Scientist: Which surface of the target does this binder cover? The target is an HPr-rel-A system PqqD family peptide chaperone from Roseateles.

Target sequence: MNGASPRWRSILDQNSPVRQWDGEFLVFNPRNASTHLIGAAAYEVMSALIAARQALTLPELAAQLVGAEAADAAFHAELGQCLEQFEDLGLAESLPA

Starting binder: NLDLKDIEKYKKAIEFLEEVLGLDFDSELEFVDGKIILKDHILDVTSKEQGDITTYNFEIYKK

Colleague: It covers a sheet face and a neighbouring helical patch. The binder's first helix lies across target W21, L26 and F28, its fourth strand pairs with target T35 and L37, and its I53 sits among target I38, Q85, F86 and L89. All structures and effects here are computed predictions, judged at the interface, and none is measured.

Scientist: The first round changes the binder by K48->E/Q50->D/D52->E/I53->P. What happens?

Colleague: Predicted affinity holds about level, so the start remains the running best. Proline leaves the I53 site for target G39, and position 52 loses its backbone bond there. The binder shifts, and new links, including its K9 pairing with target E24, may compensate.

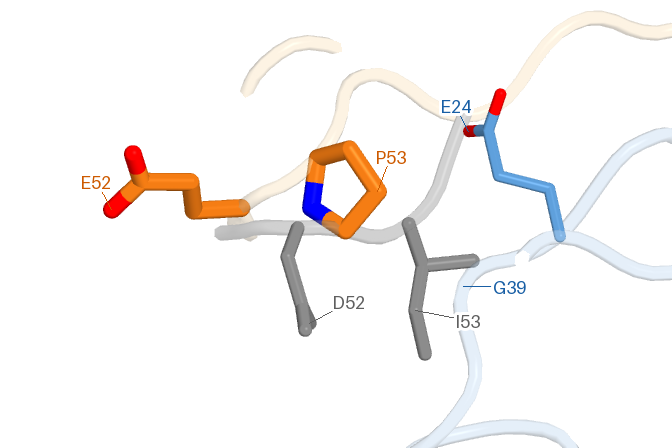
I53->P and D52->E near target E24 and G39, old binder overlaid on the new pose, with old side chains gray, new ones orange and target residues blue. Only one of the repeated predictions is pictured each time, with dashes for its possible hydrogen bonds; the description keeps to bonds found in a majority of the models.

Scientist: What about K9->E/F16->N/E19->L?

Colleague: That is expected to hurt badly. Binder F16 spans a broad patch from target P17 to T35, whereas asparagine reaches only R19 and L26. Leucine forfeits the salt bridge to target R19, and glutamate faces the like charge of target E24. Any of these could contribute.

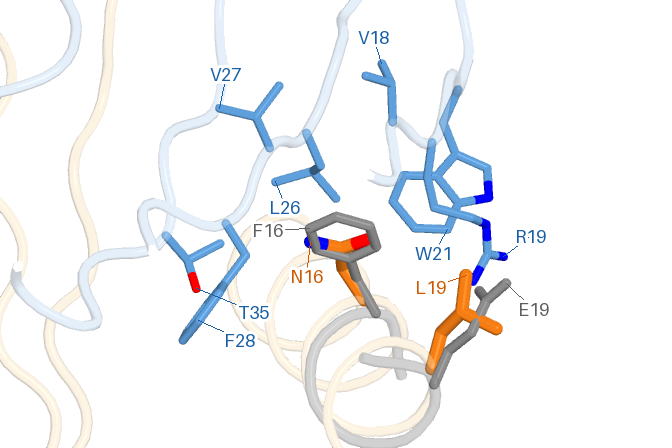
F16->N and E19->L beside target R19, L26 and F28.

Scientist: And E19->D/L21->Y/G51->N/T54->N?

Colleague: The set is predicted to be harmless, without improving anything. Aspartate keeps the bridge to target R19, tyrosine leans on target F28, and binder N51 meets target Q81. As the binder moves, its Y56 takes over the backbone bond to target L37 from position 54.

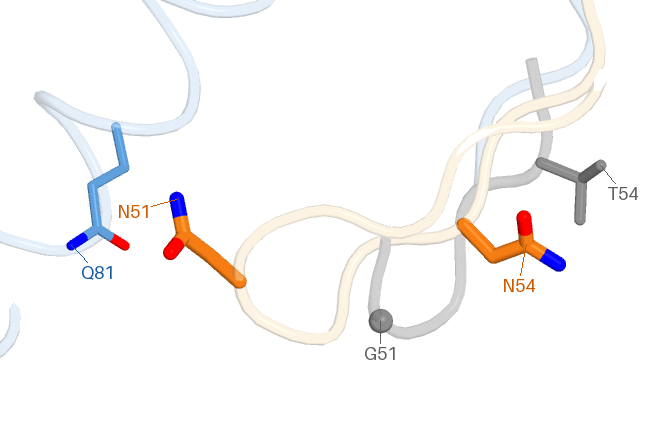
T54->N and G51->N with target Q81, old binder overlaid on the new pose.

Scientist: How does K9->R/V32->K/T54->I fare?

Colleague: Predicted affinity rises, making this the running best. In the helix, arginine keeps lysine's contacts with target W21 and L37 and adds a salt bridge to E24. In the strand, isoleucine retains the backbone bond to target L37 and adds nonpolar contact with it. Both plausibly help, while binder K32 makes no lasting contact.

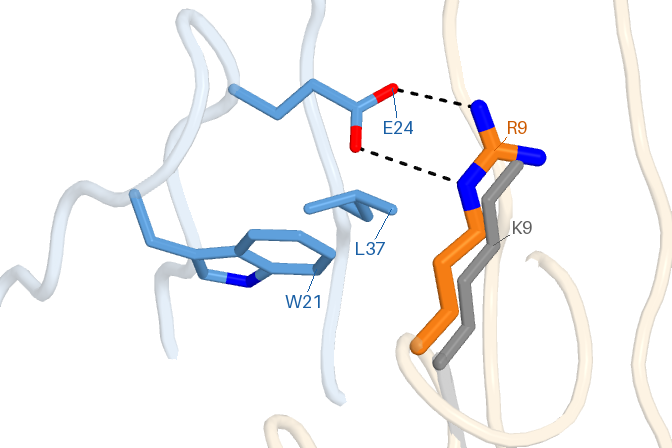
K9->R among target W21, E24 and L37.

Scientist: From there, E8->I/R9->K/V20->L/F58->E?

Colleague: This is predicted to be very harmful, and no reliable binding arrangement emerges. The replaced residues touched target W21, E24, P17 and F28, among others, but without a trustworthy structure the cause stays open.

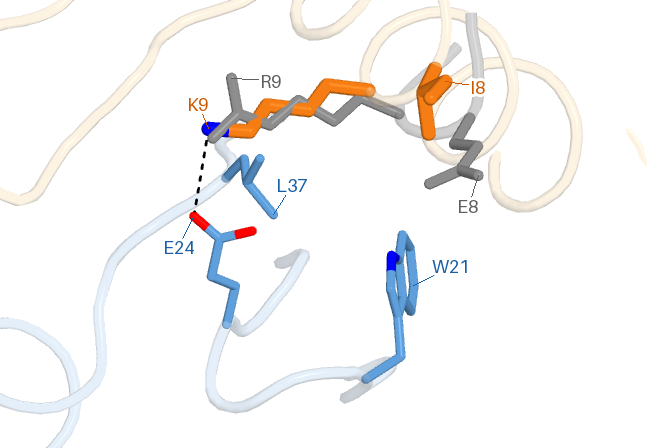
R9->K and E8->I with target W21, E24 and L37.

Scientist: Suppose it is R9->K/V20->I/N57->E?

Colleague: Predicted affinity falls sharply. Lysine still bridges to target E24, and isoleucine keeps valine's partners. Glutamate, however, loses the hydrogen bond to target S34, and the shifted binder releases target G39. Altered strand pairing may be responsible.

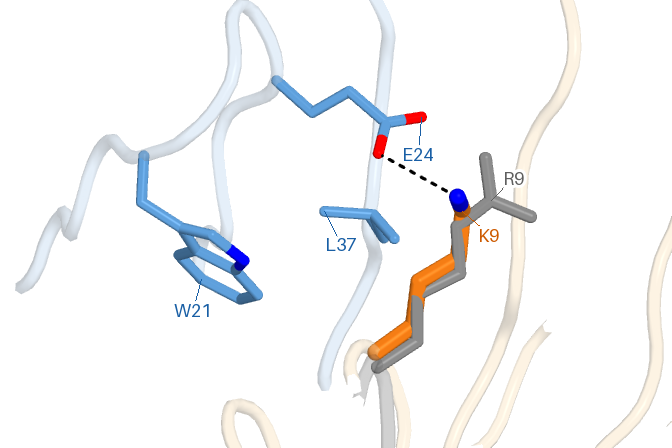
R9->K beside target W21, E24 and L37.

Scientist: What comes of D6->E/E8->K/K12->N/E15->I?

Colleague: These helix changes are expected to help, and they join the running best. Lysine at 8 trades contact with target W21 for a salt bridge to D22, replacing one made by binder K5. Isoleucine adds a nonpolar contact with the W21 ring, which asparagine also touches. Binder E6 stays off the interface. The charge match and ring coverage are plausible causes, though neither is isolated.

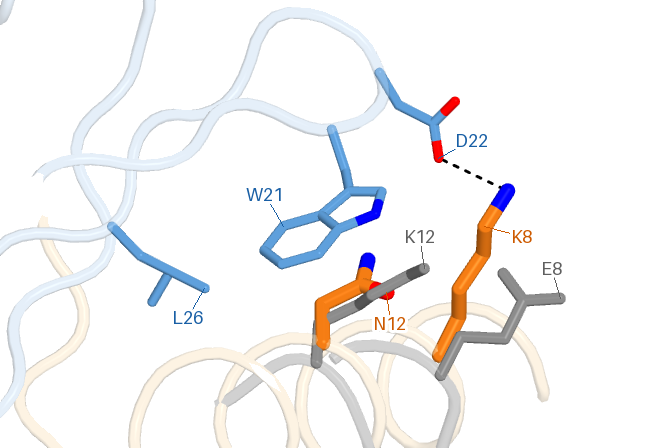
K12->N and E8->K near target W21, D22 and L26.

Scientist: Building on that, R9->M/A13->T/L17->F/I53->V?

Colleague: Expect it to hurt considerably. Methionine cannot form the salt bridge to target E24, and threonine only grazes target L26. Valine leaves target I38, F86 and L89 for A42 and C82, and the displaced binder loses backbone bonds at its positions 52 and 54.

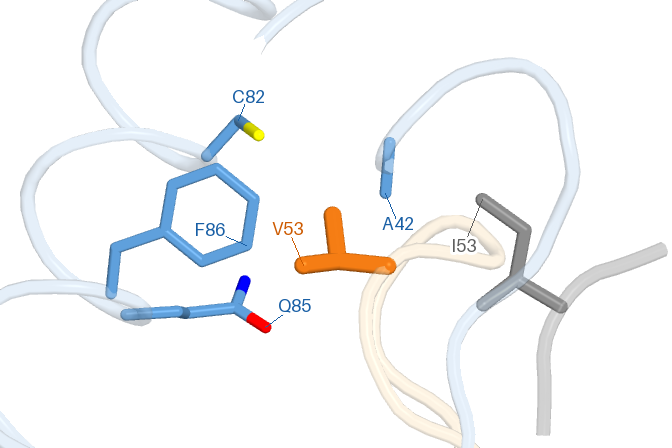
I53->V with target A42, C82, Q85 and F86, old binder overlaid on the new pose.

Scientist: And F16->Y/D52->N/I53->K/Y56->L?

Colleague: There is a large fall in predicted affinity. Tyrosine and lysine keep most of the old contacts and even add hydrogen bonds, but position 52 lets go of target G39. Burying a hydroxyl and a charge against largely nonpolar surfaces may cost more than those bonds repay.

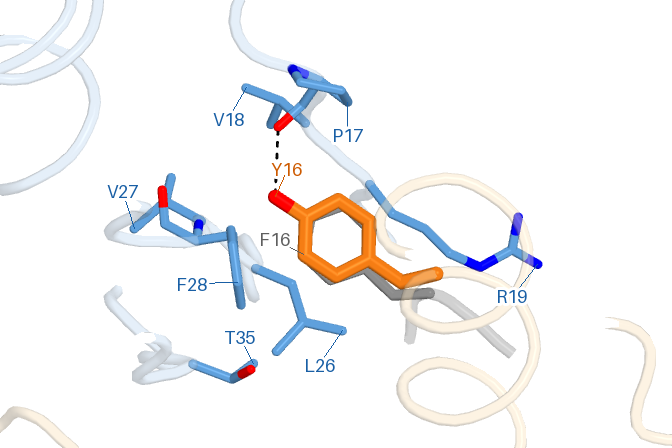
F16->Y against target P17, L26 and F28.

Scientist: What does K8->L/R9->L/N57->D do?

Colleague: It is predicted to be strongly harmful. Aspartate preserves the bond to target S34. Both leucines touch target W21, but these positions lose their bridges to D22 and E24. Nonpolar contact seems a poor substitute beside those acids.

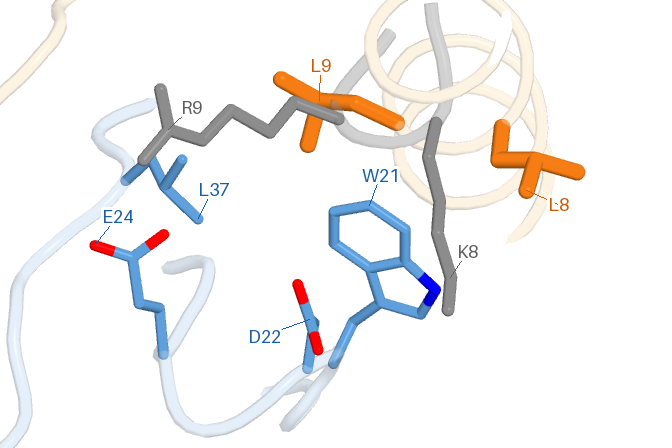
R9->L and K8->L near target W21, D22, E24 and L37.

Scientist: How about I15->M/V20->L/T55->F/N57->E?

Colleague: Predicted affinity drops steeply. The binder's strand loses hydrogen bonds to target H36 and S34. Phenylalanine moves onto target I38, while binder I53 loses both I38 and F86, suggesting that the bulky ring crowds it out.

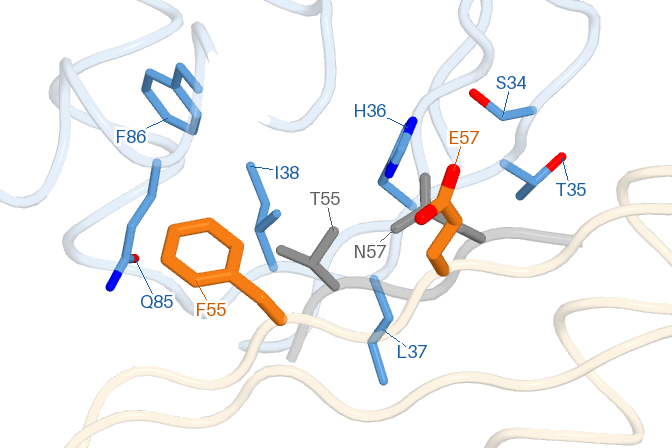
T55->F and N57->E along target S34 through I38, old binder overlaid on the new pose.

Scientist: And K8->R/I15->M/F16->M?

Colleague: This one is predicted to be harmless, with no gain worth keeping. Arginine maintains the bridge to target D22, and position 15 swaps target W21 for R19. Methionine at 16 covers most of phenylalanine's patch, so a large nonpolar side chain appears able to serve without a ring.

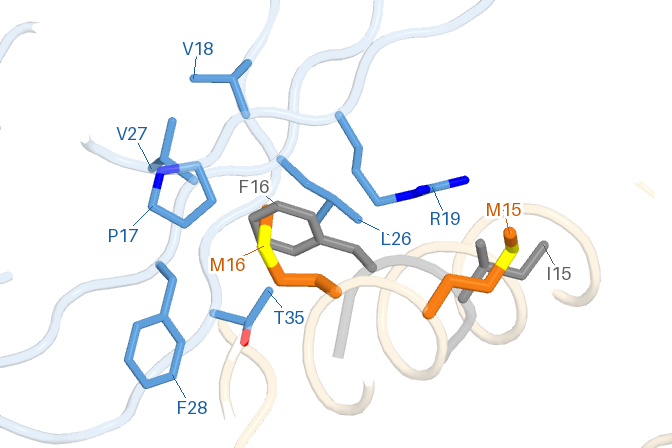
F16->M and I15->M beside target R19, L26 and F28.

Scientist: What follows from R9->I/L17->Y/V20->L/I54->T?

Colleague: It is expected to hurt. Position 9 loses its bridge to target E24, though binder K5 picks one up. Threonine keeps the backbone bond to target L37 but loses the side-chain contact, and leucine at 20 misses target P17. Thinner nonpolar coverage may contribute.

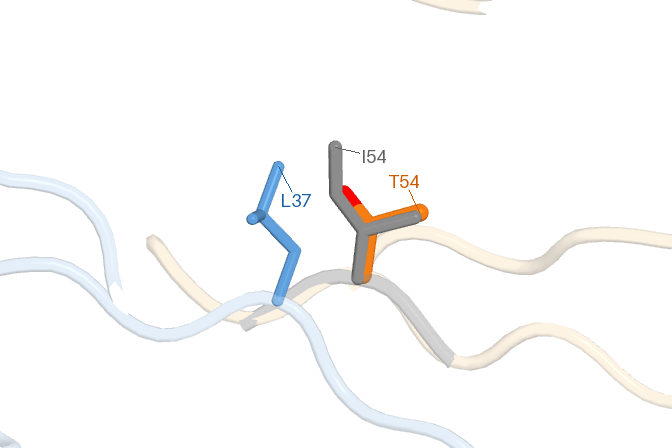
I54->T next to target L37.

Scientist: Then E18->S/G34->D/D44->P?

Colleague: Predicted affinity falls a long way. None of these positions steadily touches the target, before or after, so contacts offer no explanation. Replacing a loop glycine or putting proline in a strand might strain the binder's fold.

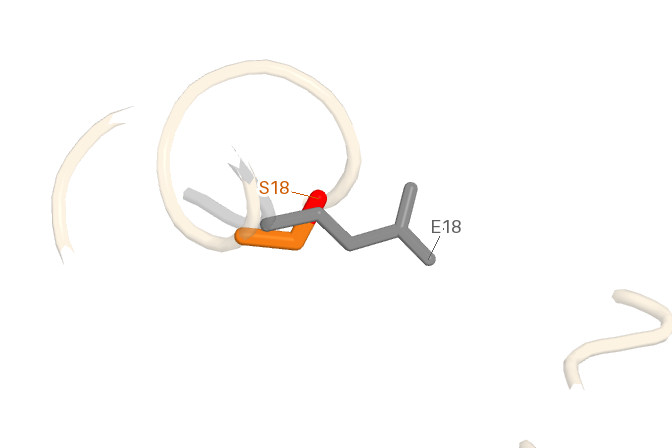
E18->S, with no target residue near enough to draw.

Scientist: What about R9->K/N12->V/T55->L?

Colleague: The combination is predicted to be very harmful. Lysine keeps the bridge to target E24, and valine stays against target W21. Leucine abandons target H36 and bonds to the L37 backbone instead, while the link to G39 disappears. The strand seems to slip out of register.

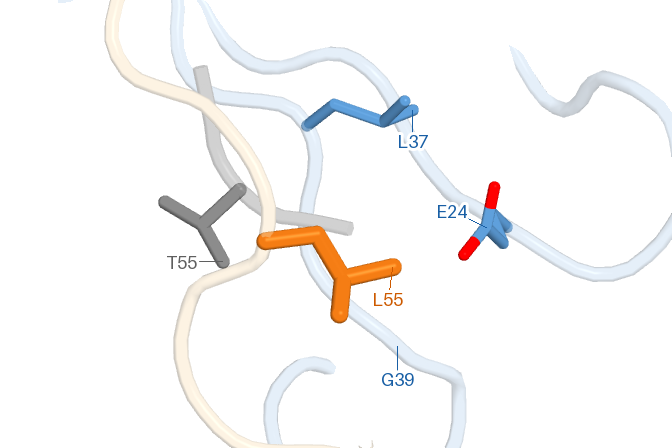
T55->L with target E24, L37 and G39, old binder overlaid on the new pose.

Scientist: And L17->N/Q50->S/I53->L?

Colleague: That should hurt severely, according to a prediction that cannot place the binder reliably. Asparagine replaces a nonpolar partner of target F28, and leucine alters the shape offered to target I38 and F86. Either might matter.

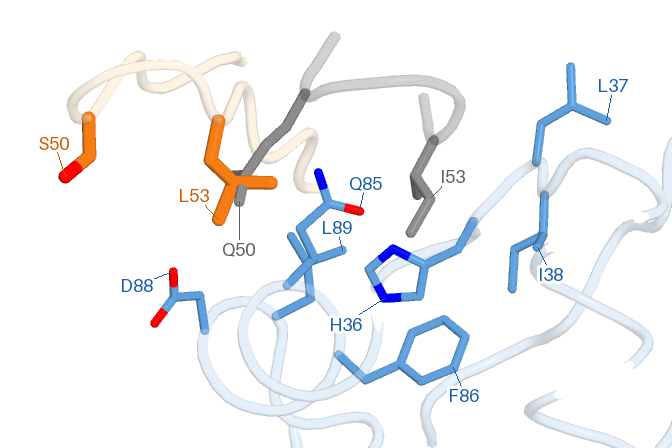
I53->L and Q50->S near target I38, Q85, F86 and L89, with the variant overlaid on the earlier pose.

Scientist: How does F16->D/D52->M/Y56->H/N57->P turn out?

Colleague: Predicted affinity plunges, again without a dependable complex. Aspartate would bring charge to the nonpolar patch around target L26, and proline would remove the side chain that bonds to target S34, but those explanations are untested.

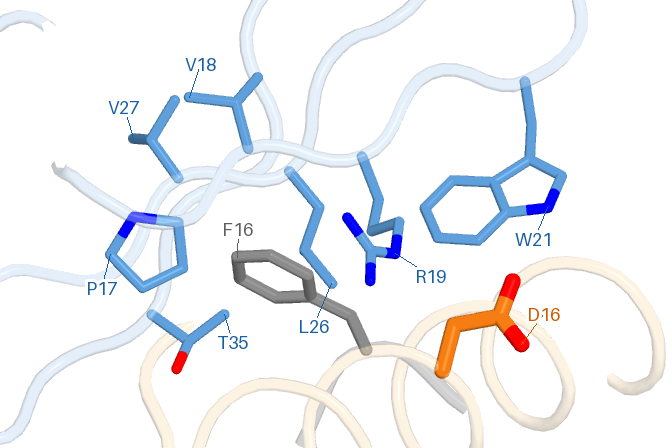
F16->D with target P17, R19, W21 and L26.

Scientist: What of N1->M/R9->K/N12->D/D24->E?

Colleague: It is expected to hurt greatly. Binder positions 1 and 24 stay clear of the target. Lysine touches target L37 but misses E24, and the backbone bond to target G39 goes. Aspartate still meets target W21, perhaps bringing negative charge too near the acidic turn.

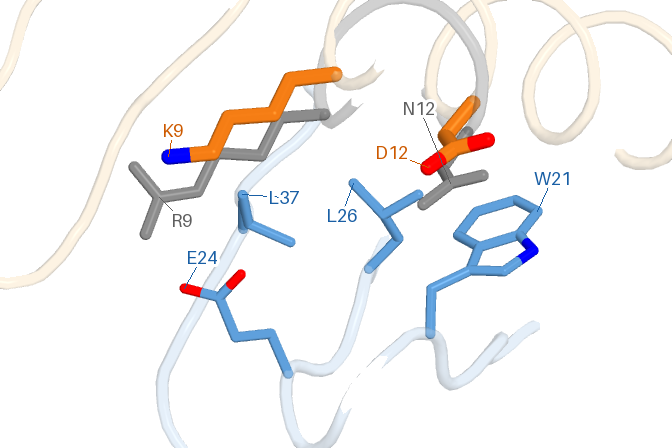
R9->K and N12->D near target W21, E24, L26 and L37.

Scientist: Which design comes out best overall?

Colleague: It is the one combining K9->R/V32->K/T54->I with D6->E/E8->K/K12->N/E15->I. Its interface is confidently modelled, and its predicted affinity exceeds the start's.

Final binder: NLDLKEIKRYKNAIIFLEEVLGLDFDSELEFKDGKIILKDHILDVTSKEQGDIITYNFEIYKK

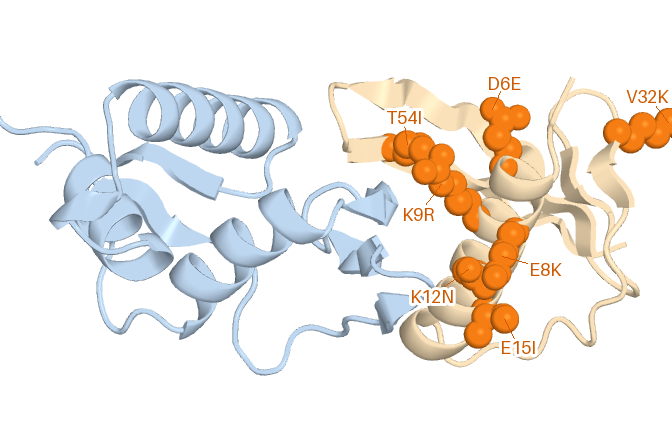
The whole final complex, target pale blue and binder pale orange, with side chains that differ from the start as orange spheres.

Scientist: So what does this target want from a binder?

Colleague: The predictions favor positive charges at binder positions 8 and 9, facing target D22 and E24, with arginine the best supported at 9. They favor a large nonpolar residue at 16, either phenylalanine or methionine, with I15 against target W21 and L17 and V20 against target F28.

Along the binder's strand, they favor I53 in the site around target I38 and F86, I54 against target L37, and the small polar T55 and N57 bonding to target H36 and S34. Proline at 53 is tolerated in one rearranged complex.

They argue against polar residues at 16, loss of positive charge at 9, bulk at 55 and glutamate at 57, and for caution with changes that could strain the fold. Since every round changes several residues together, these single-position preferences remain inferences.